User: The site on this HPr family phosphocarrier protein from Halobellus mixes exposed isoleucines with serines, a histidine and charges of both signs. How does a minibinder cover the greasy parts while suiting their polar neighbours?

Target: MQPEQVASLPSNGGTTDPGGRRFTIASAELASEMATAEGSVVVHHETGLHARPASKFVQTASQFESEIQIRKDGEEANAKSSIAVISLGVGPGEEIQITAEGDDSEAAIERLVELVESDFELDS

Starting binder: PPNYIIIPKKDVIKFIKFLFERNPNIFENGPFEEEDIDEYIKLFAEELKEVLGVEVEIDKDNIVIKAKDDKARRRLKRVKKSIKEVAKQ

The two are predicted to dock like this:
Amino acid sequence: MQPEQVASLPSNGGTTDPGGRRFTIASAELASEMATAEGSVVVHHETGLHARPASKFVQTASQFESEIQIRKDGEEANAKSSIAVISLGVGPGEEIQITAEGDDSEAAIERLVELVESDFELDS
Amino acid sequence: PPNYIIIPKKDVIKFIKFLFERNPNIFENGPFEEEDIDEYIKLFAEELKEVLGVEVEIDKDNIVIKAKDDKARRRLKRVKKSIKEVAKQ
């Protein structure tokens, strides 16, 4: 915490107590309000993340409201831009990191990792 | 070696059509219309500028793209390769 992961709160979220008030809710929840998720996956497809696999990846990412970034070797790209994703030059056997920020971030990561693991054979 | 890369408009058009088939909202302009192809090329050029940090000029037959550094040039070459691969199909 965030240092404000104050000892007075359980790790699973807010509590109400005899005082009937969650005195750290506003500040703690604002600091961690944006849900985030991340995953890493190796691209095994024989063309890497080239035009066709990239377009499926971008199409799938675009179904989610979260902001989604893909990273390779310190270069980053918006996962919802075909040009950006292709420009990373992800080849076969290379690992990518995917990060998502938003209410559906966990679902986005799960779906995108699954898509890559299936060699882009899952339809969306 | 020149600090610019040239891509034929005919290849860009094929690539734009390929992208529309996969994601009809890629430019937030609604469904694909042949009569809008010149506008799609302009939007594509703007995305190249935004994503890769390059300068783009559109002439009669080509898109001429200038990269300011080696990183932008390498990314642009990867994009050009992908455009050419799609256009060959």

Expert: Binder helix 1 lies against target A51, R52 and S55, helix 2 surrounds target I83, and helix 3 meets target E75, I86 and S87. All structures and binding effects here are computed, not measured. Each variant is built on and compared with the template, the best design so far. Edits always name binder residues.

User: Is the E47D+S82V variant a poorer binder than the template?

Expert: Yes, it is predicted to be poorer. The shorter binder D47 still touches target I83 but loses the hydrogen bond to target S81. Binder V82 keeps target I86 and adds H50 and A51. These contacts do not settle which edit hurts.

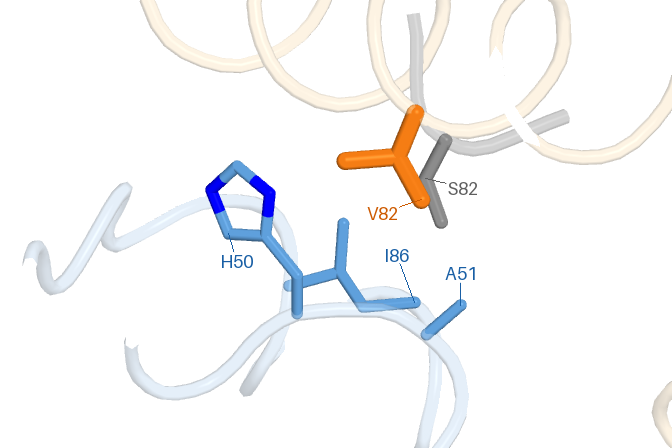
Binder edit S82V, with the old side chain gray, the new one orange and target H50, A51 and I86 blue. The close-ups each come from a single predicted structure, whose polar contacts are dashed; the text goes by what most predictions agree on, which may be fewer bonds.

User: What does K71Y+R75Q do to affinity?

Expert: It sharply lowers predicted affinity. In the template, binder R75 forms a salt bridge with target E75, which binder K71 grazes. Removing both positive charges near that acid may be the cause, but the variant cannot be placed reliably.

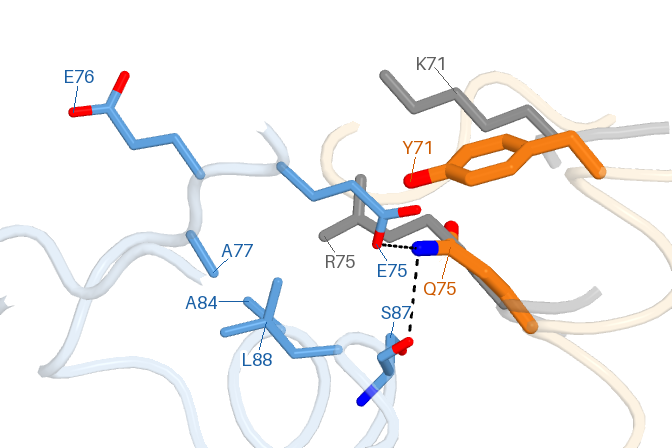
R75Q and K71Y near target E75, E76 and S87.

User: Good or bad for binding: L48Y+S82L?

Expert: Very bad, by prediction, with no dependable bound arrangement. Binder L48 normally rests on target I83, and binder S82 on target I86. Both replacements are larger, so either could crowd the interface.

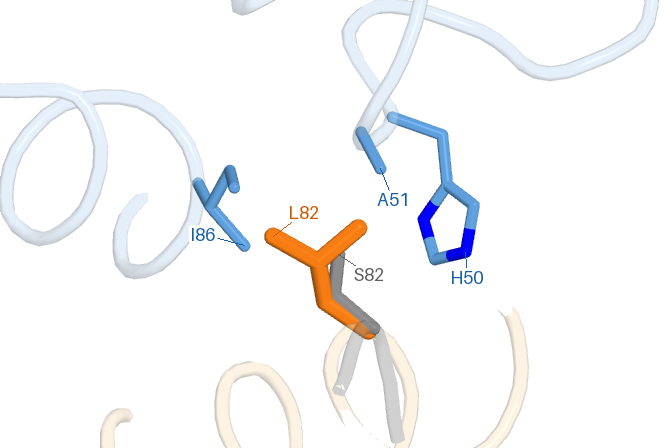
S82L laid onto the earlier pose, beside target H50, A51 and I86.

User: Does F18L+E85V make a poorer binder?

Expert: Yes, modelled binding weakens. Binder F18 lies against target A51, R52 and S55, whereas leucine only skims the latter two, suggesting that the ring fills this space better. Binder V85 also gives up a faint contact with target H50, so the blame may be shared.

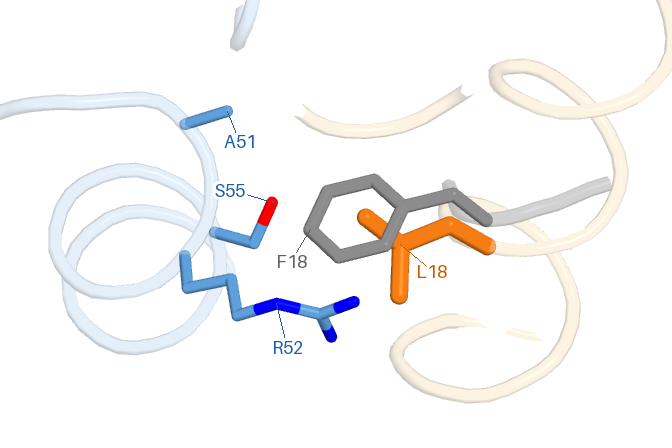
F18L beside target A51, R52 and S55.

User: How does F18W+Q89M affect affinity?

Expert: Predicted affinity falls. Binder W18 keeps the same partners and M89 gains target R52, but binder F15 and L19 lose target I86 and S82, respectively. The larger ring may displace helix 1.

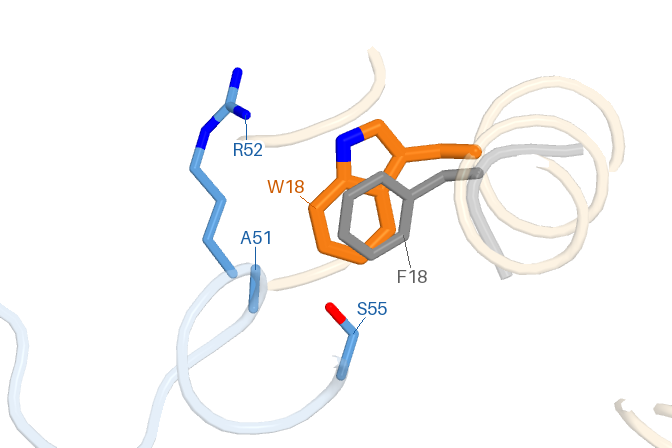
F18W beside target A51, R52 and S55.

User: Is R22F+R78A good or bad for binding?

Expert: Very good in the predictions, and this variant becomes the template. Binder R22 sits near the like-charged target R52, while F22 lies along target R52, S55, K56 and Q59, its backbone hydrogen-bonding to Q59. Binder A78 keeps target S87, giving up a salt bridge to target E75 and backbone hydrogen bonds but escaping the positive target K72. Reduced repulsion and better packing plausibly outweigh the losses, though neither edit can take sole credit.

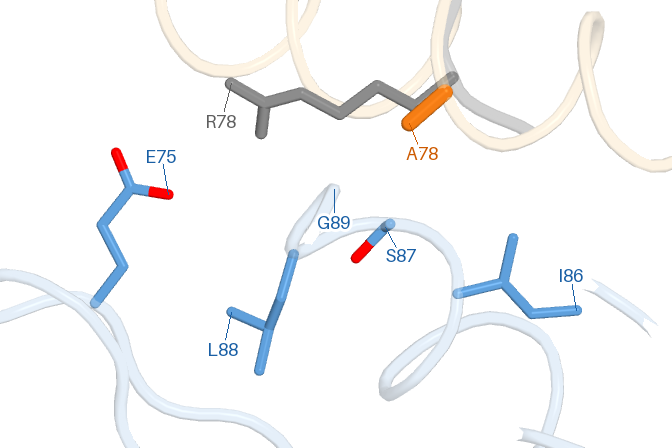
R78A with target E75, S87, L88 and G89.

User: Is the F22K+L48K variant poorer than this template?

Expert: Yes, it is predicted to be far poorer, and its placement is uncertain. Binder K22 would return positive charge beside target R52 and K56, while K48 would put a charge against the greasy target I83. Either could be costly.

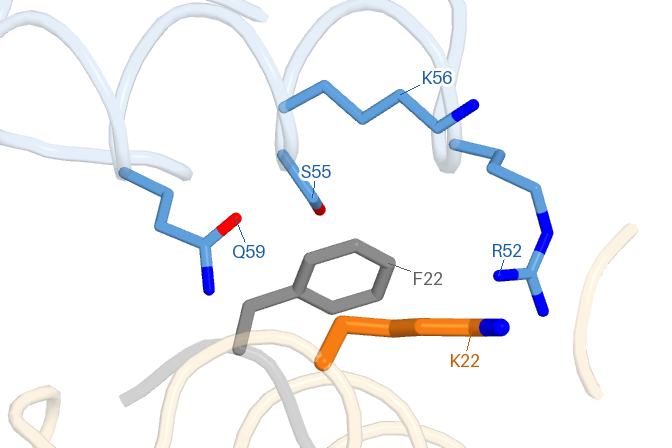
F22K laid onto the earlier pose, near target R52, S55, K56 and Q59.

User: What happens to affinity with F18Y+E21R?

Expert: Computed affinity drops. Binder Y18 keeps target A51 and R52 but loses S55, and binder R21 lacks the glutamate's light contact with target R52. The added hydroxyl may fit badly, or the reversed charge may be repelled.

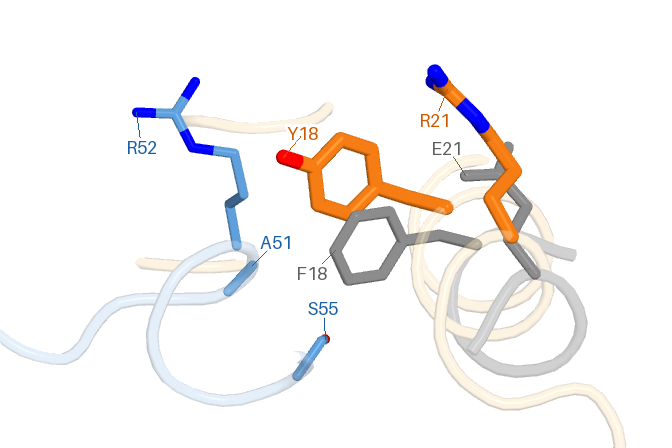
F18Y and E21R near target A51, R52 and S55.

User: Good or bad for binding: F15A+Q89W?

Expert: Very bad, as modelled. Binder A15 no longer reaches target I86, and W89 loses the glutamine's faint contact with target R52. These changes hardly explain so large a drop. Perhaps F15 also supports the binder's own fold.

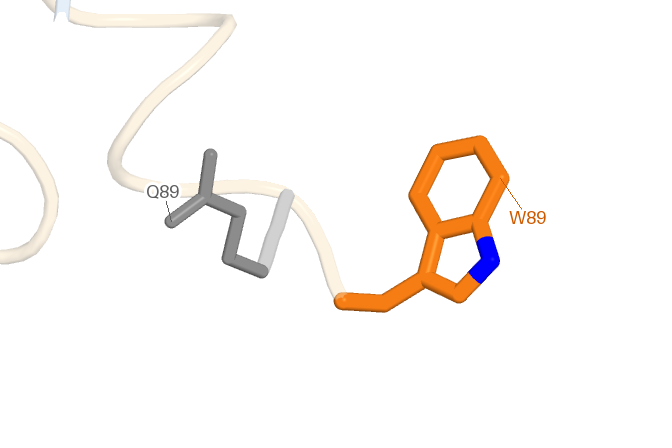
Q89W with the old binder laid onto the new pose and no target residue close enough to draw.

User: Is S82K+E85T a poorer binder than the template?

Expert: Yes, far poorer by prediction, and no trustworthy complex emerges. Binder S82 sits against target A51 and I86, where a long, charged lysine probably cannot fit. Replacing binder E85 may also disturb its contact with target H50.

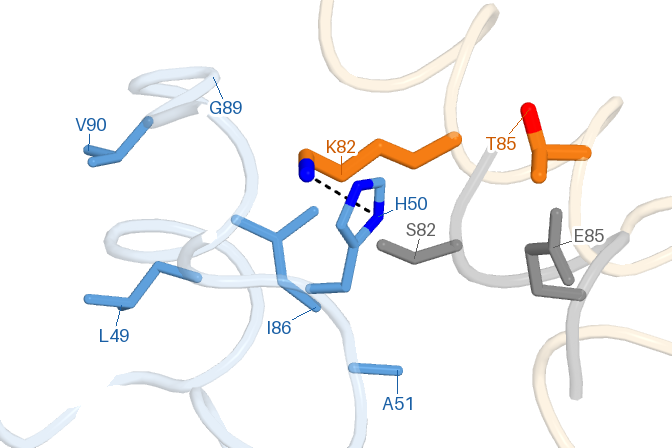
S82K and E85T near target H50, A51 and I86.

User: What does V51A+K71R do to affinity?

Expert: Nothing meaningful: predicted affinity holds steady, and the template stays. Binder A51 keeps target A84 but loses I83, while binder R71 adds a salt bridge to its contact with target E75. The effects may cancel, or both may be small.

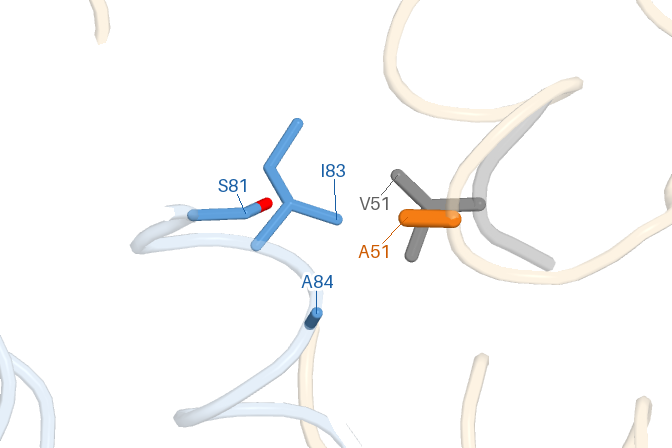
V51A beside target S81, I83 and A84.

User: Is L19I+Q89L good or bad for binding?

Expert: Bad, the predictions say. Binder L19 grazes target S55 and S82, whereas isoleucine settles against target S82 alone. Binder L89 loses a weak contact with target R52. Isoleucine's branching near the backbone may suit the helix less well, but the contacts offer no clear cause.

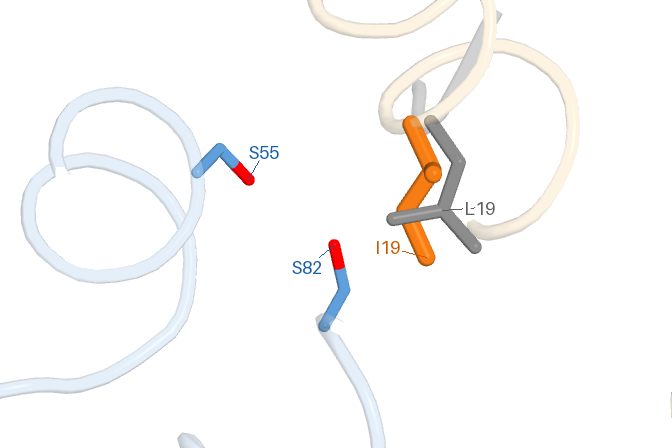
L19I beside target S55 and S82.

User: Does the F22Y+L48K variant bind more poorly?

Expert: Yes, predicted binding is much weaker. Binder Y22 keeps the ring's neighbours and hydrogen-bonds to target R52. However, binder K48, E47 and V51 all lose contact with target I83, and E47 loses its bond to target S81. Lysine disrupting this greasy cluster is the likelier cause, since both variants carrying L48K fare very badly.

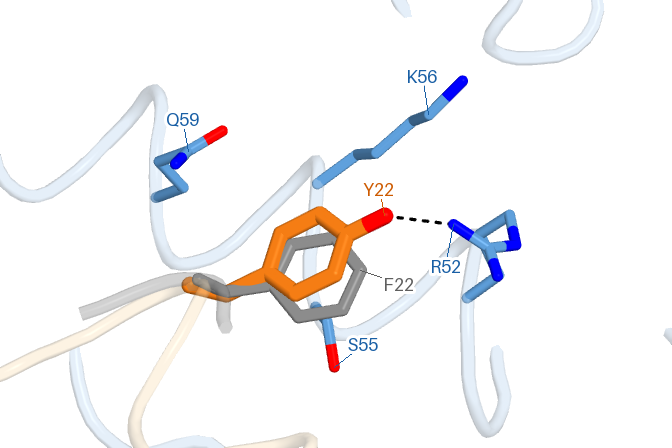
F22Y with target R52, S55, K56 and Q59.

User: How does E47Q+E85Q change affinity?

Expert: Computed affinity is about the same, so the template stays. Binder Q47 keeps target I83 without the hydrogen bond to target S81, and Q85 only brushes target T47, H50 and A51. That bond therefore seems dispensable, and its loss is unlikely to explain the E47D+S82V result.

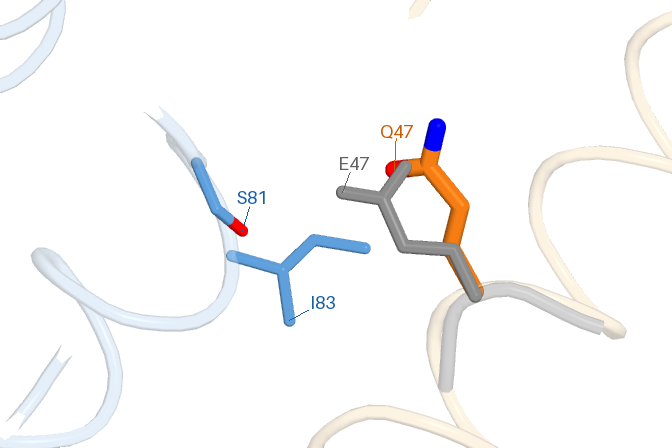
E47Q beside target S81 and I83.

User: Good or bad for binding: V79A+S82T?

Expert: Bad, by prediction. Binder A79 keeps target S87 and adds I86, while T82 keeps target A51 and I86 and hydrogen-bonds to H50. The added contacts do not explain the decline, a reminder that touching more of the target need not mean fitting it better.

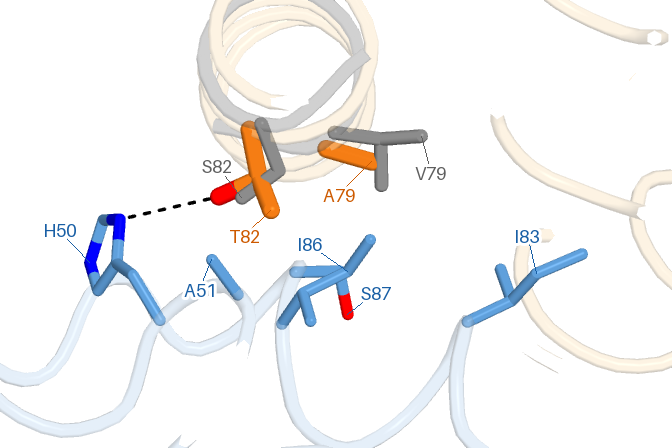
S82T and V79A near target H50, A51, I86 and S87.

User: Is the K80A+E85D variant a poorer binder?

Expert: No, it is predicted to bind better and becomes the template. Binder D85 stays against target H50 and adds a hydrogen bond, so the shorter acid may be better positioned. Binder S82 now hydrogen-bonds to that histidine too. Binder position 80 has no lasting target contact before or after, though alanine could help by stabilizing the helix.

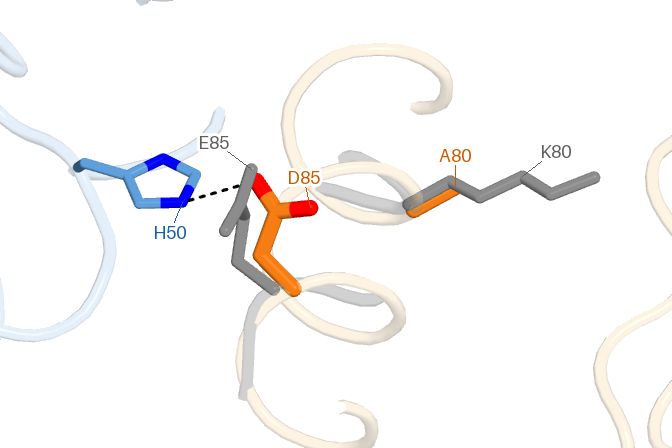
E85D and K80A with target H50.

User: What does E46R+S82V do to affinity?

Expert: Predicted affinity holds steady, and the template is unchanged. Neither residue at binder position 46 engages the target. Binder V82 trades the hydrogen bond to target H50 for packing, while binder D85 loses its packing there and F15 gains target I86. The exchange may be roughly even.

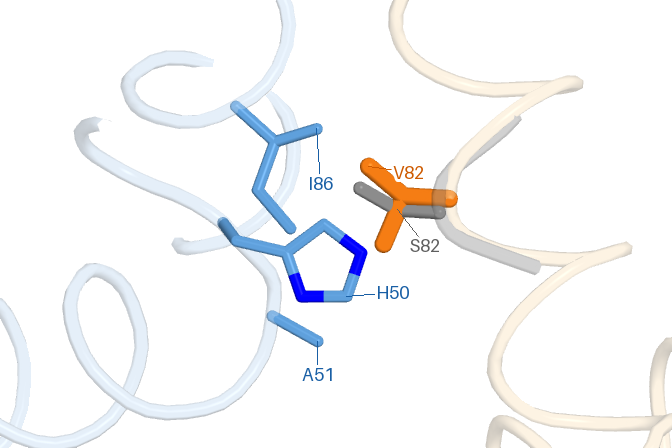
S82V beside target H50, A51 and I86.

User: Is L19V+S82V good or bad for binding?

Expert: Bad, as modelled. Binder V82 behaves as in the previous variant, which points toward L19V. Like isoleucine, binder V19 settles against target S82, no longer grazes target S55, and branches near the backbone, which may disfavor the helix.

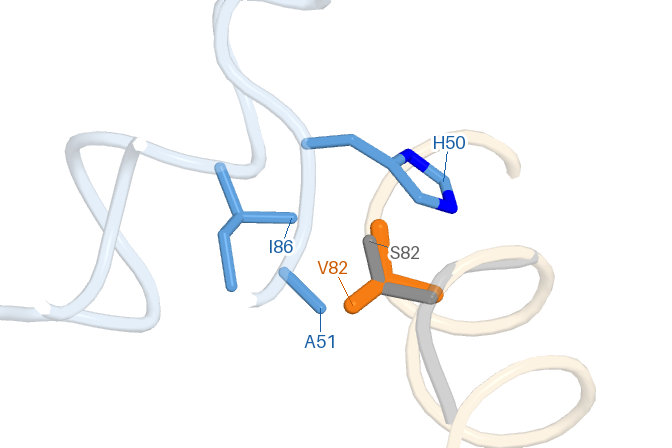
S82V with target H50, A51 and I86.

User: Which design is best overall?

Expert: The one carrying R22F+R78A+K80A+E85D. It is predicted to bind far better than the start, with a confidently modelled interface.

Final binder: PPNYIIIPKKDVIKFIKFLFEFNPNIFENGPFEEEDIDEYIKLFAEELKEVLGVEVEIDKDNIVIKAKDDKARRRLKAVAKSIKDVAKQ

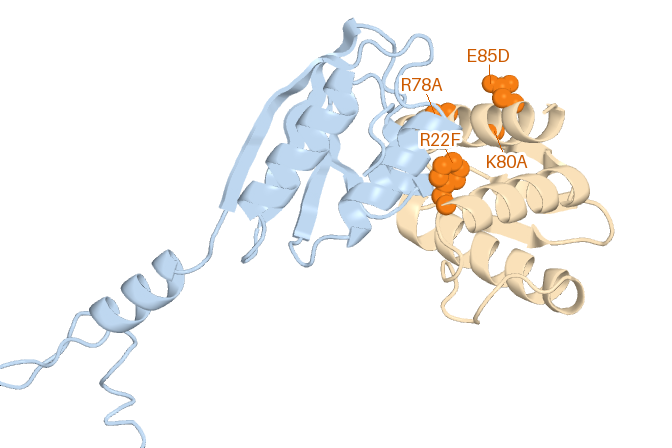
The whole final complex, with the target pale blue, the binder pale orange and side chains that differ from the start as orange spheres.

User: What does this target want from a binder?

Expert: The predictions favor a greasy centre with well-matched polar edges, although paired edits make each position's role an inference. On helix 1, they favor phenylalanine at binder positions 18 and 22, covering the target helix from A51 to Q59, and leucine at binder position 19. On helix 2, hydrophobic binder F44, L48, V51 and L52 enclose target I83.

On helix 3, they favor binder A78 and V79 against target S87, and positive binder R74 and R75 paired with target E75. Binder position 82 suits a small residue against target A51 and I86, and position 85 a short acid that can hydrogen-bond to target H50.

They argue against positive charge facing target R52, lysine or tyrosine at binder position 48, long side chains at binder position 82, and stripping away the positive charges facing target E75.